# Shaping a nanobody against a HEPN domain-containing protein

A protein surface that mixes exposed backbone, charged side chains and small hydrophobic patches poses a chemical problem. Polar groups that give up water need new hydrogen-bond partners, while nearby nonpolar groups need a close fit. A 115-residue nanobody faces such a surface, made of loops and helices, on a HEPN domain-containing protein from Reyranella sp.

Target sequence: MASEPATAWLAVVDDDLRQVVNNLHGPLPSLAGAAYHCQQAAEKLVKAVLVETRIAFPKTHDIGALIGLLPASHPLKTKLADLAKLTPYGVAYRYPAEDIWELPSTATIETWKVVIEEIRQSL

Starting nanobody: QVQLVESGGGLVQAGGSLRLSCAASGFTSRIYDMYWYRQAPGKEREWVAAIYIRERSTEYADSVKGRFTISRDNAKNTVYLQMNSLKPEDTAVYYCYVRSRGSYWGQGTQVTVSA

Computed backbone of the complex, before any changes:
């Protein structure tokens, strides 16, 4: 069971996951919006895990920088590390160079969402 | 190709100072963020300082605030960590991490602070 500070982070993860669904399957779909909220959910999920492990972290949007703080022995490190590739879709990269800006497919976003949900449910 | 080379580590007495450098070369994409991490023997890696280039801001771990300063030289693509008032607990290998399109880690430089 997650601690109270981690629970607050996880509530925000749940909000972002709902927005992924709304952006994929709602009346005004947006792949960019779905990818953005997927990145936000992943980032906040890693922050929740860092809070639970009592690890200080920077306020960055770089998921790789955050995952680099988890001990090698942490049971979620390998699964969370797979989410580092979502970093370009966050706020820090909204004004990207053209070589960064390729939208993922719906199927790719669904795969990312499933990974985030699996980890979320284990907390 | 992309290279990160840390330097400036060494042995210093408590209360002393060191300046670490991380020279970044071979980058073809914009560098977004630069960080210092450290890892003491038998301990897990910890974050020390960050510089956010687009935001023009810096951030520090509580354990080093007021003693360490991160800065950079755009002309040389080099990030610095000025470490003052060093304590034995600052003993660690210090790593540079650079975020560009990809993520890059340096090989580390040893800092040893004797009592």
């Amino acid at each position: 069971m997650a601690s109270e500070p981690a629970t607050a982070w996880l509530a925000v993860v749940d909000d972002d996951l709902r927005q992924v669904v709304n952006n994929l399957h709602g009346p005004l779909p947006s792949l960019a919006g779905a990818a953005y909220h997927c990145q936000q959910a992943a980032e906040k999920l890693v922050k929740a895990v860092l809070v639970e492990t009592r690890i200080a972290f920077p306020k960055t949007h770089d998921i790789g920088a955050l995952i680099g703080l988890l001990p090698a022995s942490h049971p979620l490190k390998t699964k969370l590390a797979d989410l580092a590739k979502l970093t370009p879709y966050g706020v820090a990269y909204r004004y990207p160079a053209e070589d960064i800006w390729e939208l993922p497919s719906t199927a790719t976003i669904e795969t990312w969402k499933v990974v985030i949900e699996e980890i979320r449910q284990s907390l | 190709q992309v290279q990160l080379v840390e330097s400036g580590g060494g042995l210093v007495q408590a209360g002393g100072s060191l300046r670490l450098s991380c020279a970044a070369s071979g980058f073809t994409s914009r560098i977004y963020d630069m960080y210092w991490y450290r890892q003491a023997p038998g301990k897990e890696r910890e974050w020390v300082a960050a510089i956010y280039i687009r935001e023009r801001s810096t951030e520090y771990a509580d354990s080093v605030k007021g003693r360490f300063t991160i800065s950079r030289d755009n002309a040389k693509n080099t990030v610095y960590l000025q470490m003052n008032s060093l304590k034995p607990e600052d003993t660690a290998v210090y790593y540079c991490y650079v975020r560009s399109r990809g993520s890059y880690w340096g090989q580390g430089t040893q800092v040893t602070v004797s009592a």

Numbering runs sequentially along each chain rather than following an antibody scheme. Every structure and binding effect here is a computed prediction, not a measurement. All mutations are in the binder, and each mutant is built from and compared with the reference, the best design so far.

## Mutant 1

Put simply, Arg30→Lys/Tyr32→Asp/Thr58→Ile is predicted to make the binder stick much less tightly. In the starting design, Tyr32 in the CDR1 loop packs against target Tyr93, while binder Arg30 and Thr58 make no lasting contact. Losing that aromatic pairing may matter, but the mutant has no reliable pose to inspect. The starting design remains the reference.

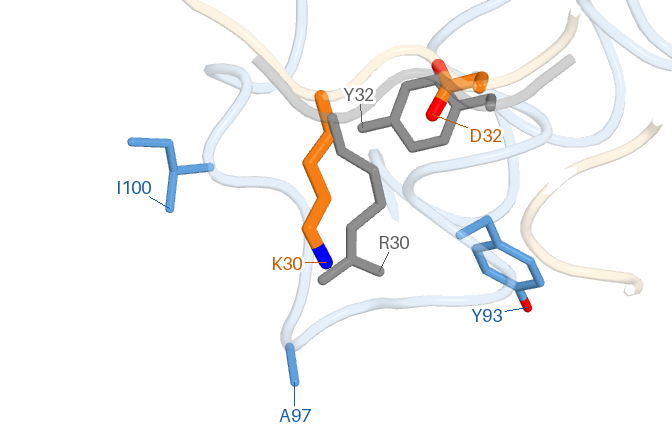
Tyr32→Asp and Arg30→Lys near target Tyr93, Ala97 and Ile100, with old side chains gray, new ones orange and target residues blue. Each close-up shows one of several predicted models, with close polar atoms joined by dashes; only those that persist from model to model count as bonds in the text.

## Mutant 2

Tyr32→Glu/Arg99→Asp/Arg101→Asp is predicted to fall far short of the reference. In CDR3, Arg99 forms a salt bridge with target Asp62, and Arg101 hydrogen-bonds to the backbone of target Asp99. Placing acids opposite acids plausibly causes repulsion, although no dependable complex emerges to show it.

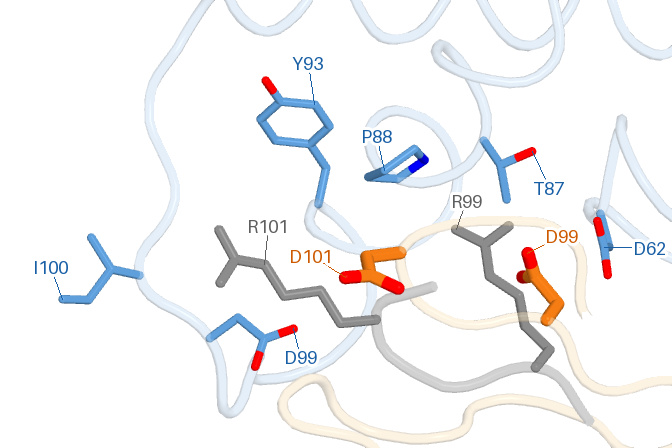
Arg99→Asp and Arg101→Asp near target Asp62, Asp99 and Ile100.

## Mutant 3

Once Ser29→Gly/Arg30→Lys/Tyr32→Asp is introduced, the modelled interaction weakens sharply and the pose becomes uncertain. Of these CDR1 residues, only Tyr32 steadily touches the target. This mutant shares both Lys30 and Asp32 with mutant 1, so their effects cannot be separated.

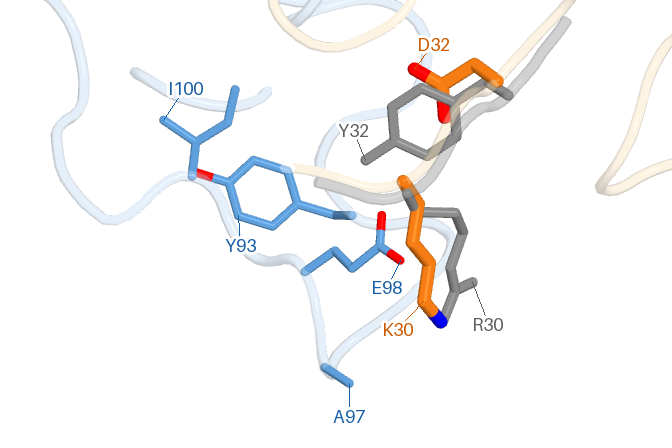
Tyr32→Asp and Arg30→Lys near target Tyr93, Glu98 and Ile100.

## Mutant 4

Asp33→Pro/Tyr35→Asp/Tyr97→Leu greatly destabilizes the computed complex, leaving no credible pose. Binder Asp33 only grazes the target, but Tyr35 in CDR1 hydrogen-bonds to target Thr60, Tyr97 in CDR3 does so to target Asp62, and both pack against target Ala65. Aspartate probably lacks the reach of a tyrosine, and a leucine side chain cannot hydrogen-bond.

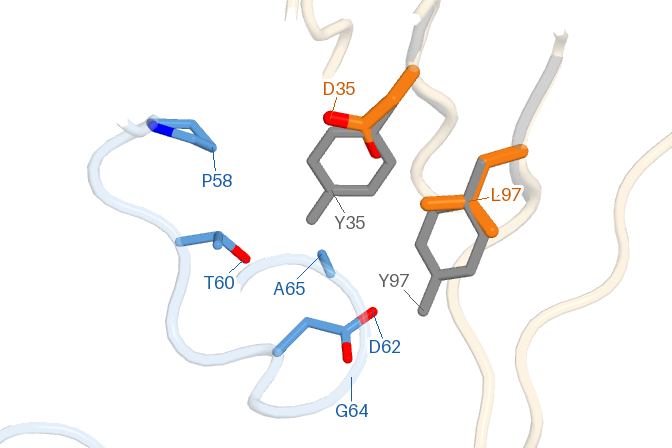
Tyr35→Asp and Tyr97→Leu overlaid on the reference pose, near target Thr60, Asp62 and Ala65.

## Mutant 5

The predicted effect of Tyr52→Gly/Glu59→Ser/Tyr97→His on binding is strongly detrimental. In CDR2, Tyr52 rests on target Thr60, while Glu59 lies against target Pro58 and Lys59 and hydrogen-bonds to the latter's backbone. All three replacements are smaller and may leave gaps, though the mutant cannot be placed with confidence.

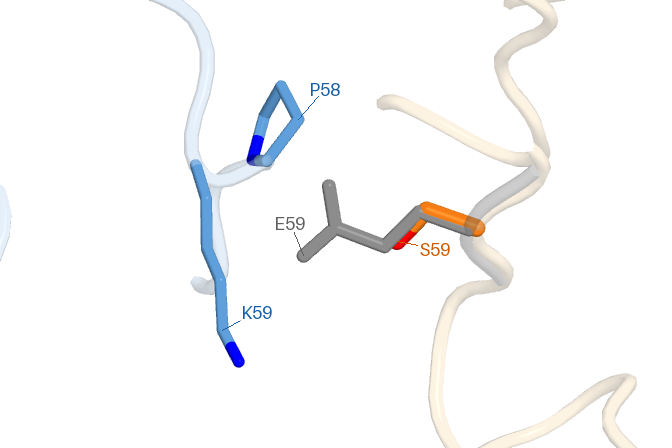
Glu59→Ser overlaid on the reference pose, near target Pro58 and Lys59.

## Mutant 6

Tyr52→Leu/Arg101→His is expected to make the binder hold on far less tightly, with no settled pose. Leucine keeps hydrophobic bulk near target Thr60 but lacks the flat ring and hydroxyl. Histidine is shorter than arginine and mostly neutral, so it may serve poorly beside target Asp99 and Ile100.

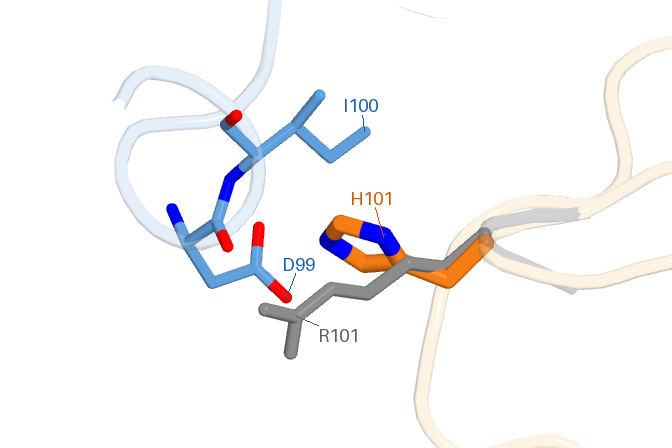
Arg101→His overlaid on the reference pose, near target Asp99 and Ile100.

## Mutant 7

Against the reference, Tyr32→Trp/Tyr35→Asp/Arg54→Met is predicted to perform far worse. Tryptophan keeps position 32 aromatic, but the Tyr35 ring is gone again. Methionine also cannot supply the hydrogen bond that Arg54, in CDR2, gives to the backbone of target Ala92. Without a trustworthy pose, any of these could be responsible.

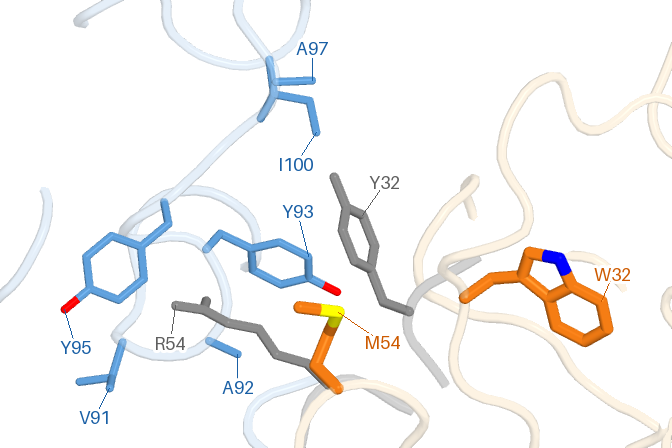
Arg54→Met and Tyr32→Trp overlaid on the reference pose, near target Ala92, Tyr93 and Tyr95.

## Mutant 8

With Tyr35→Arg/Arg101→Tyr in place, the predicted interaction becomes much weaker and has no clear geometry. The exchange preserves net charge but moves a positive group from beside target Asp99 to the uncharged target Thr60 and Ala65. Where a charge sits probably matters more than the total.

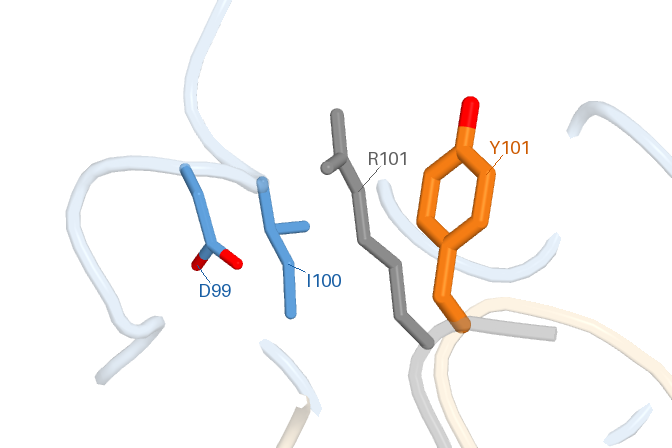
Arg101→Tyr overlaid on the reference pose, near target Asp99 and Ile100.

## Mutant 9

Arg30→Lys/Tyr97→Gln/Arg99→Met greatly stabilizes the computed complex. Binder Gln97 keeps a hydrogen bond to target Asp62 but gives up the tyrosine's contacts with target Ala65. Met99 packs against the same aspartate without the old salt bridge, and Lys30 stays clear of the target.

The pose also shifts. Binder Tyr35 leaves target Ala65, gaining packing on target Pro58 and a hydrogen bond to the backbone of target Lys59, while binder Tyr32 now meets target Tyr95. Binder Tyr37 loses its bond to the target Ala65 backbone, and binder Glu59 loosens from target Pro58.

Slimmer, neutral CDR3 side chains may let the nanobody seat better against the target's 58–60 loop, although no single mutation can take the credit. This mutant becomes the reference.

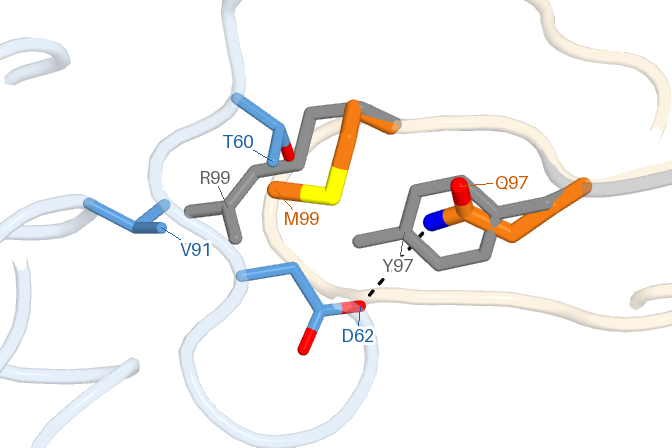
Arg99→Met and Tyr97→Gln near target Thr60, Asp62 and Val91, with the starting binder overlaid on the mutant's pose.

## Mutant 10

Tyr35→Asn/Glu59→Arg has a strongly unfavorable effect on predicted binding, and no reliable pose remains. Asparagine can hydrogen-bond but is probably too short to span target Pro58, Lys59 and Thr60 as Tyr35 does. Binder Glu59 now only brushes the target, yet reversing its charge near target Lys59 could add repulsion.

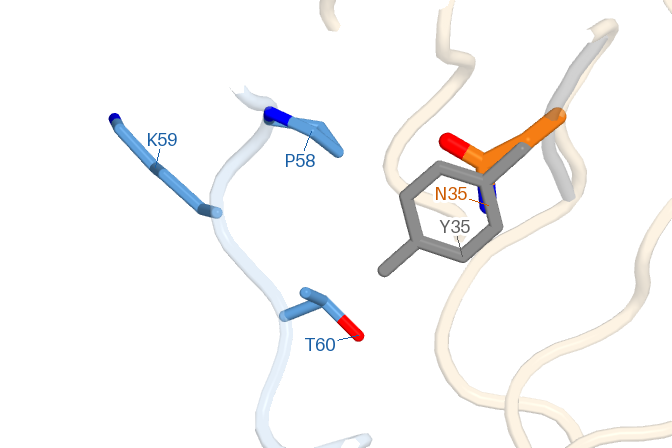
Tyr35→Asn overlaid on the reference pose, near target Pro58, Lys59 and Thr60.

## Mutant 11

In plain terms, Tyr32→Ala/Tyr35→Leu makes the binder stick less tightly in the model. Binder Ala32 still touches target Tyr95. Leu35 keeps the packing on target Pro58 but loses target Thr60 and the hydrogen bond to the target Lys59 backbone.

Binder Glu59 now bonds to that backbone, and binder Glu55 gains a salt bridge with target Arg94, yet the design still falls behind. This suggests that hydrophobic bulk does only part of the job of Tyr35.

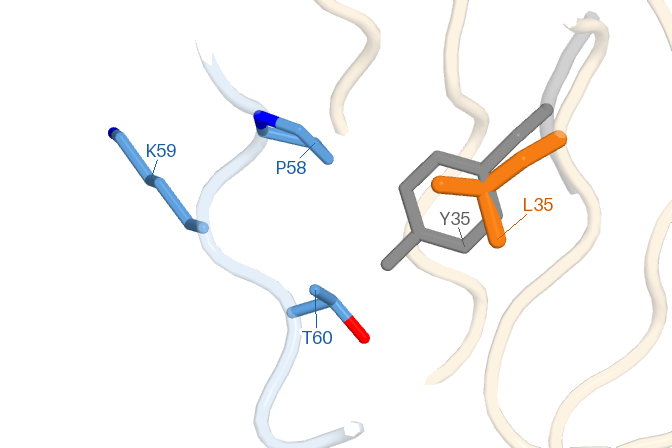
Tyr35→Leu near target Pro58, Lys59 and Thr60.

## Mutant 12

Tyr32→Met/Tyr35→Ile/Tyr52→Ser trails the reference by a wide predicted margin, with no convincing pose. In the reference, binder Tyr35 and Tyr52 both hydrogen-bond to the backbone of target Lys59. Isoleucine has no hydroxyl and serine holds its own on a very short arm, so that loop probably loses both partners.

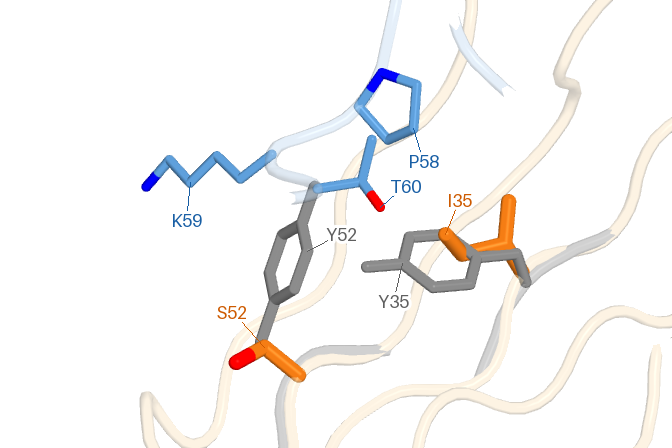
Tyr35→Ile and Tyr52→Ser overlaid on the reference pose, near target Pro58, Lys59 and Thr60.

## Mutant 13

Once Tyr32→Phe/Gln97→Tyr/Met99→Tyr is introduced, the computed interaction weakens greatly and the placement is uncertain. Position 32 loses only a hydroxyl, whereas rigid rings replace both Gln97 and Met99 beside target Asp62. Crowding there is a reasonable guess, consistent with mutant 9.

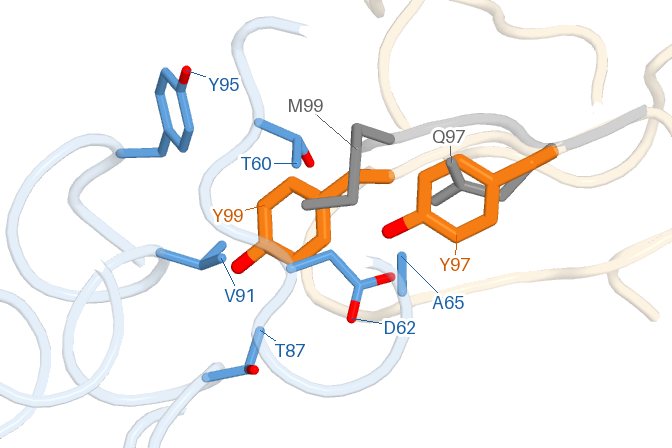
Met99→Tyr and Gln97→Tyr overlaid on the reference pose, near target Thr60, Asp62 and Val91.

## Mutant 14

The predicted outcome of Ala50→Ile/Arg101→Gly is a much less stable complex, with no well-defined pose. Glycine removes the salt bridges that binder Arg101 makes in the reference with target Glu98 and Asp99. In CDR2, Ala50 just reaches target Pro58, where a branched isoleucine may not fit.

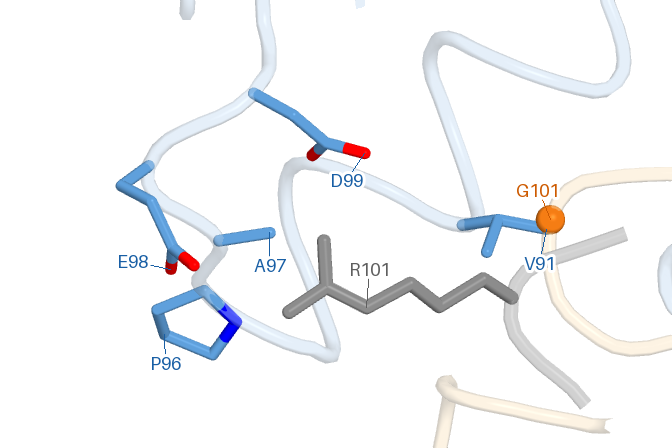
Arg101→Gly overlaid on the reference pose, near target Glu98 and Asp99.

## Mutant 15

The effect of Tyr32→Asp/Asp33→Asn on predicted binding is favorable. Binder Asp32 gives up the tyrosine's packing on target Tyr95 and finds no steady partner, while Asn33 makes only glancing contact with target Lys59. These contacts do not explain the gain.

Tyr32→Asp also appears in mutants 1 and 3, so its effect seems to depend on the accompanying residues or the pose. This mutant becomes the reference.

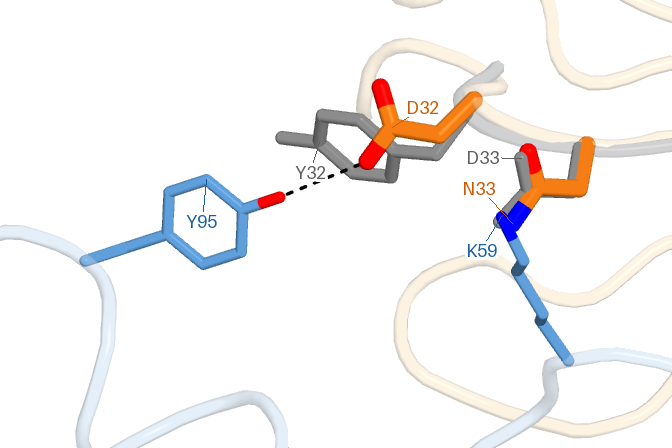
Tyr32→Asp and Asp33→Asn near target Lys59 and Tyr95.

## Mutant 16

Tyr52→Asp/Arg101→Met/Ser103→Asn is expected to loosen the binder's grip considerably, and its pose is unresolved. In the reference, Tyr52 packs on target Lys59 and bonds to its backbone, while Ser103 in CDR3 hydrogen-bonds to target Asp62. Both interactions are put at risk. Binder Arg101 now touches the target only lightly.

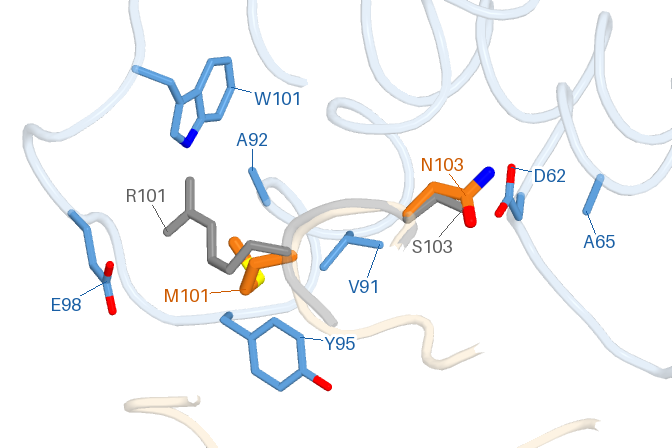
Arg101→Met and Ser103→Asn overlaid on the reference pose, near target Asp62, Glu98 and Trp101.

## Mutant 17

Compared with the reference, Tyr35→Ser/Tyr52→Trp/Glu59→Ser is predicted to fare far worse, again without a dependable pose. Binder Glu59 contributes little contact, so the tyrosines are the likelier cause. Serine is much shorter, and tryptophan is wider and lacks the hydroxyl, so neither is likely to meet the target Lys59 backbone in the same way.

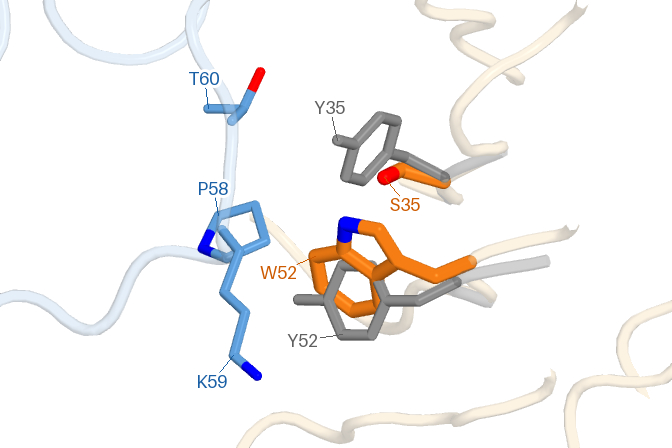
Tyr52→Trp and Tyr35→Ser overlaid on the reference pose, near target Pro58, Lys59 and Thr60.

## Mutant 18

After Asp32→Asn/Arg54→Asp/Arg101→Lys, the modelled interaction weakens severely and no firm pose is found. Binder Asp32 has no steady partner, Arg54 skims target Tyr95, and Arg101 skims target Val91, Glu98 and Trp101. Such faint contacts do not account for the loss, although reversing a charge at position 54 could act over a distance.

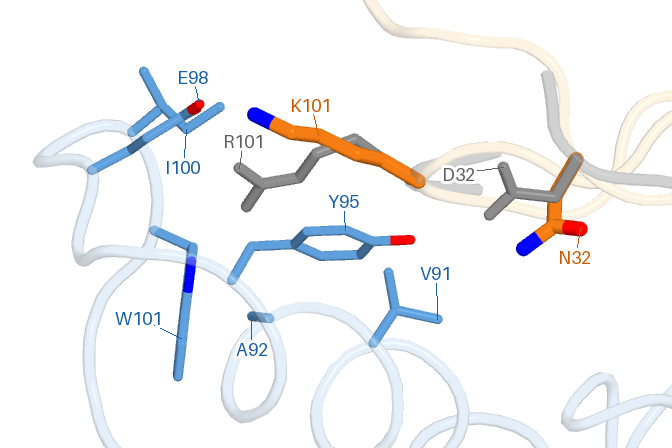
Arg101→Lys and Asp32→Asn overlaid on the reference pose, near target Tyr95, Glu98 and Trp101.

## What this target wants from a binder

The best design is mutant 15, which carries Arg30→Lys/Tyr32→Asp/Asp33→Asn/Tyr97→Gln/Arg99→Met. It is predicted to bind far better than the starting design, with a confidently modelled interface.

Final nanobody: QVQLVESGGGLVQAGGSLRLSCAASGFTSKIDNMYWYRQAPGKEREWVAAIYIRERSTEYADSVKGRFTISRDNAKNTVYLQMNSLKPEDTAVYYCQVMSRGSYWGQGTQVTVSA

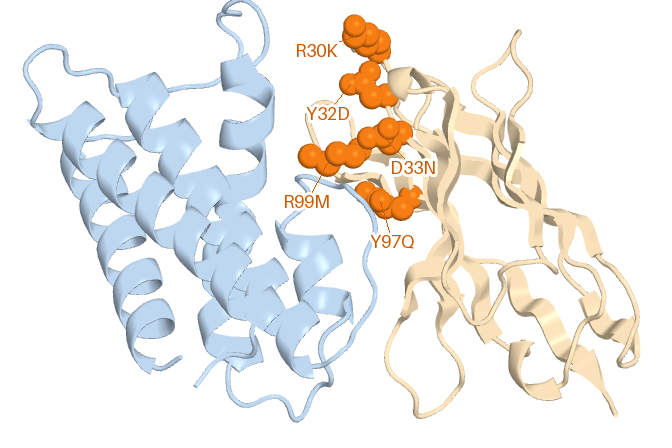
The final complex, with the target pale blue, the binder pale orange and side chains that differ from the start as orange spheres.

The predictions favor tyrosines at binder positions 35 and 52, which combine packing on the target's 58–60 loop with hydrogen bonds to its Lys59 backbone. Around target Asp62, they favor neutral, nonaromatic binder residues: Gln97 and Ser103 for hydrogen bonds and Met99 for packing.

The nanobody framework, never mutated here, supplies the rest of the modelled interface. Its Trp47 covers target Ala56, Phe57 and Pro58, its Tyr37 meets target Leu69, and its Trp105 rests on target Ala65. Its Glu44 packs on target Pro71 and bonds to the backbone of target Ala72.

The predictions argue against replacing Tyr35 or Tyr52, putting rings at both 97 and 99, or setting acids opposite the target's aspartates. They also favor keeping binder Arg101, since every mutant lacking it fares much worse despite its light final contact. Because mutations always come in groups, these preferences are inferences from combinations, and none is established for a single position.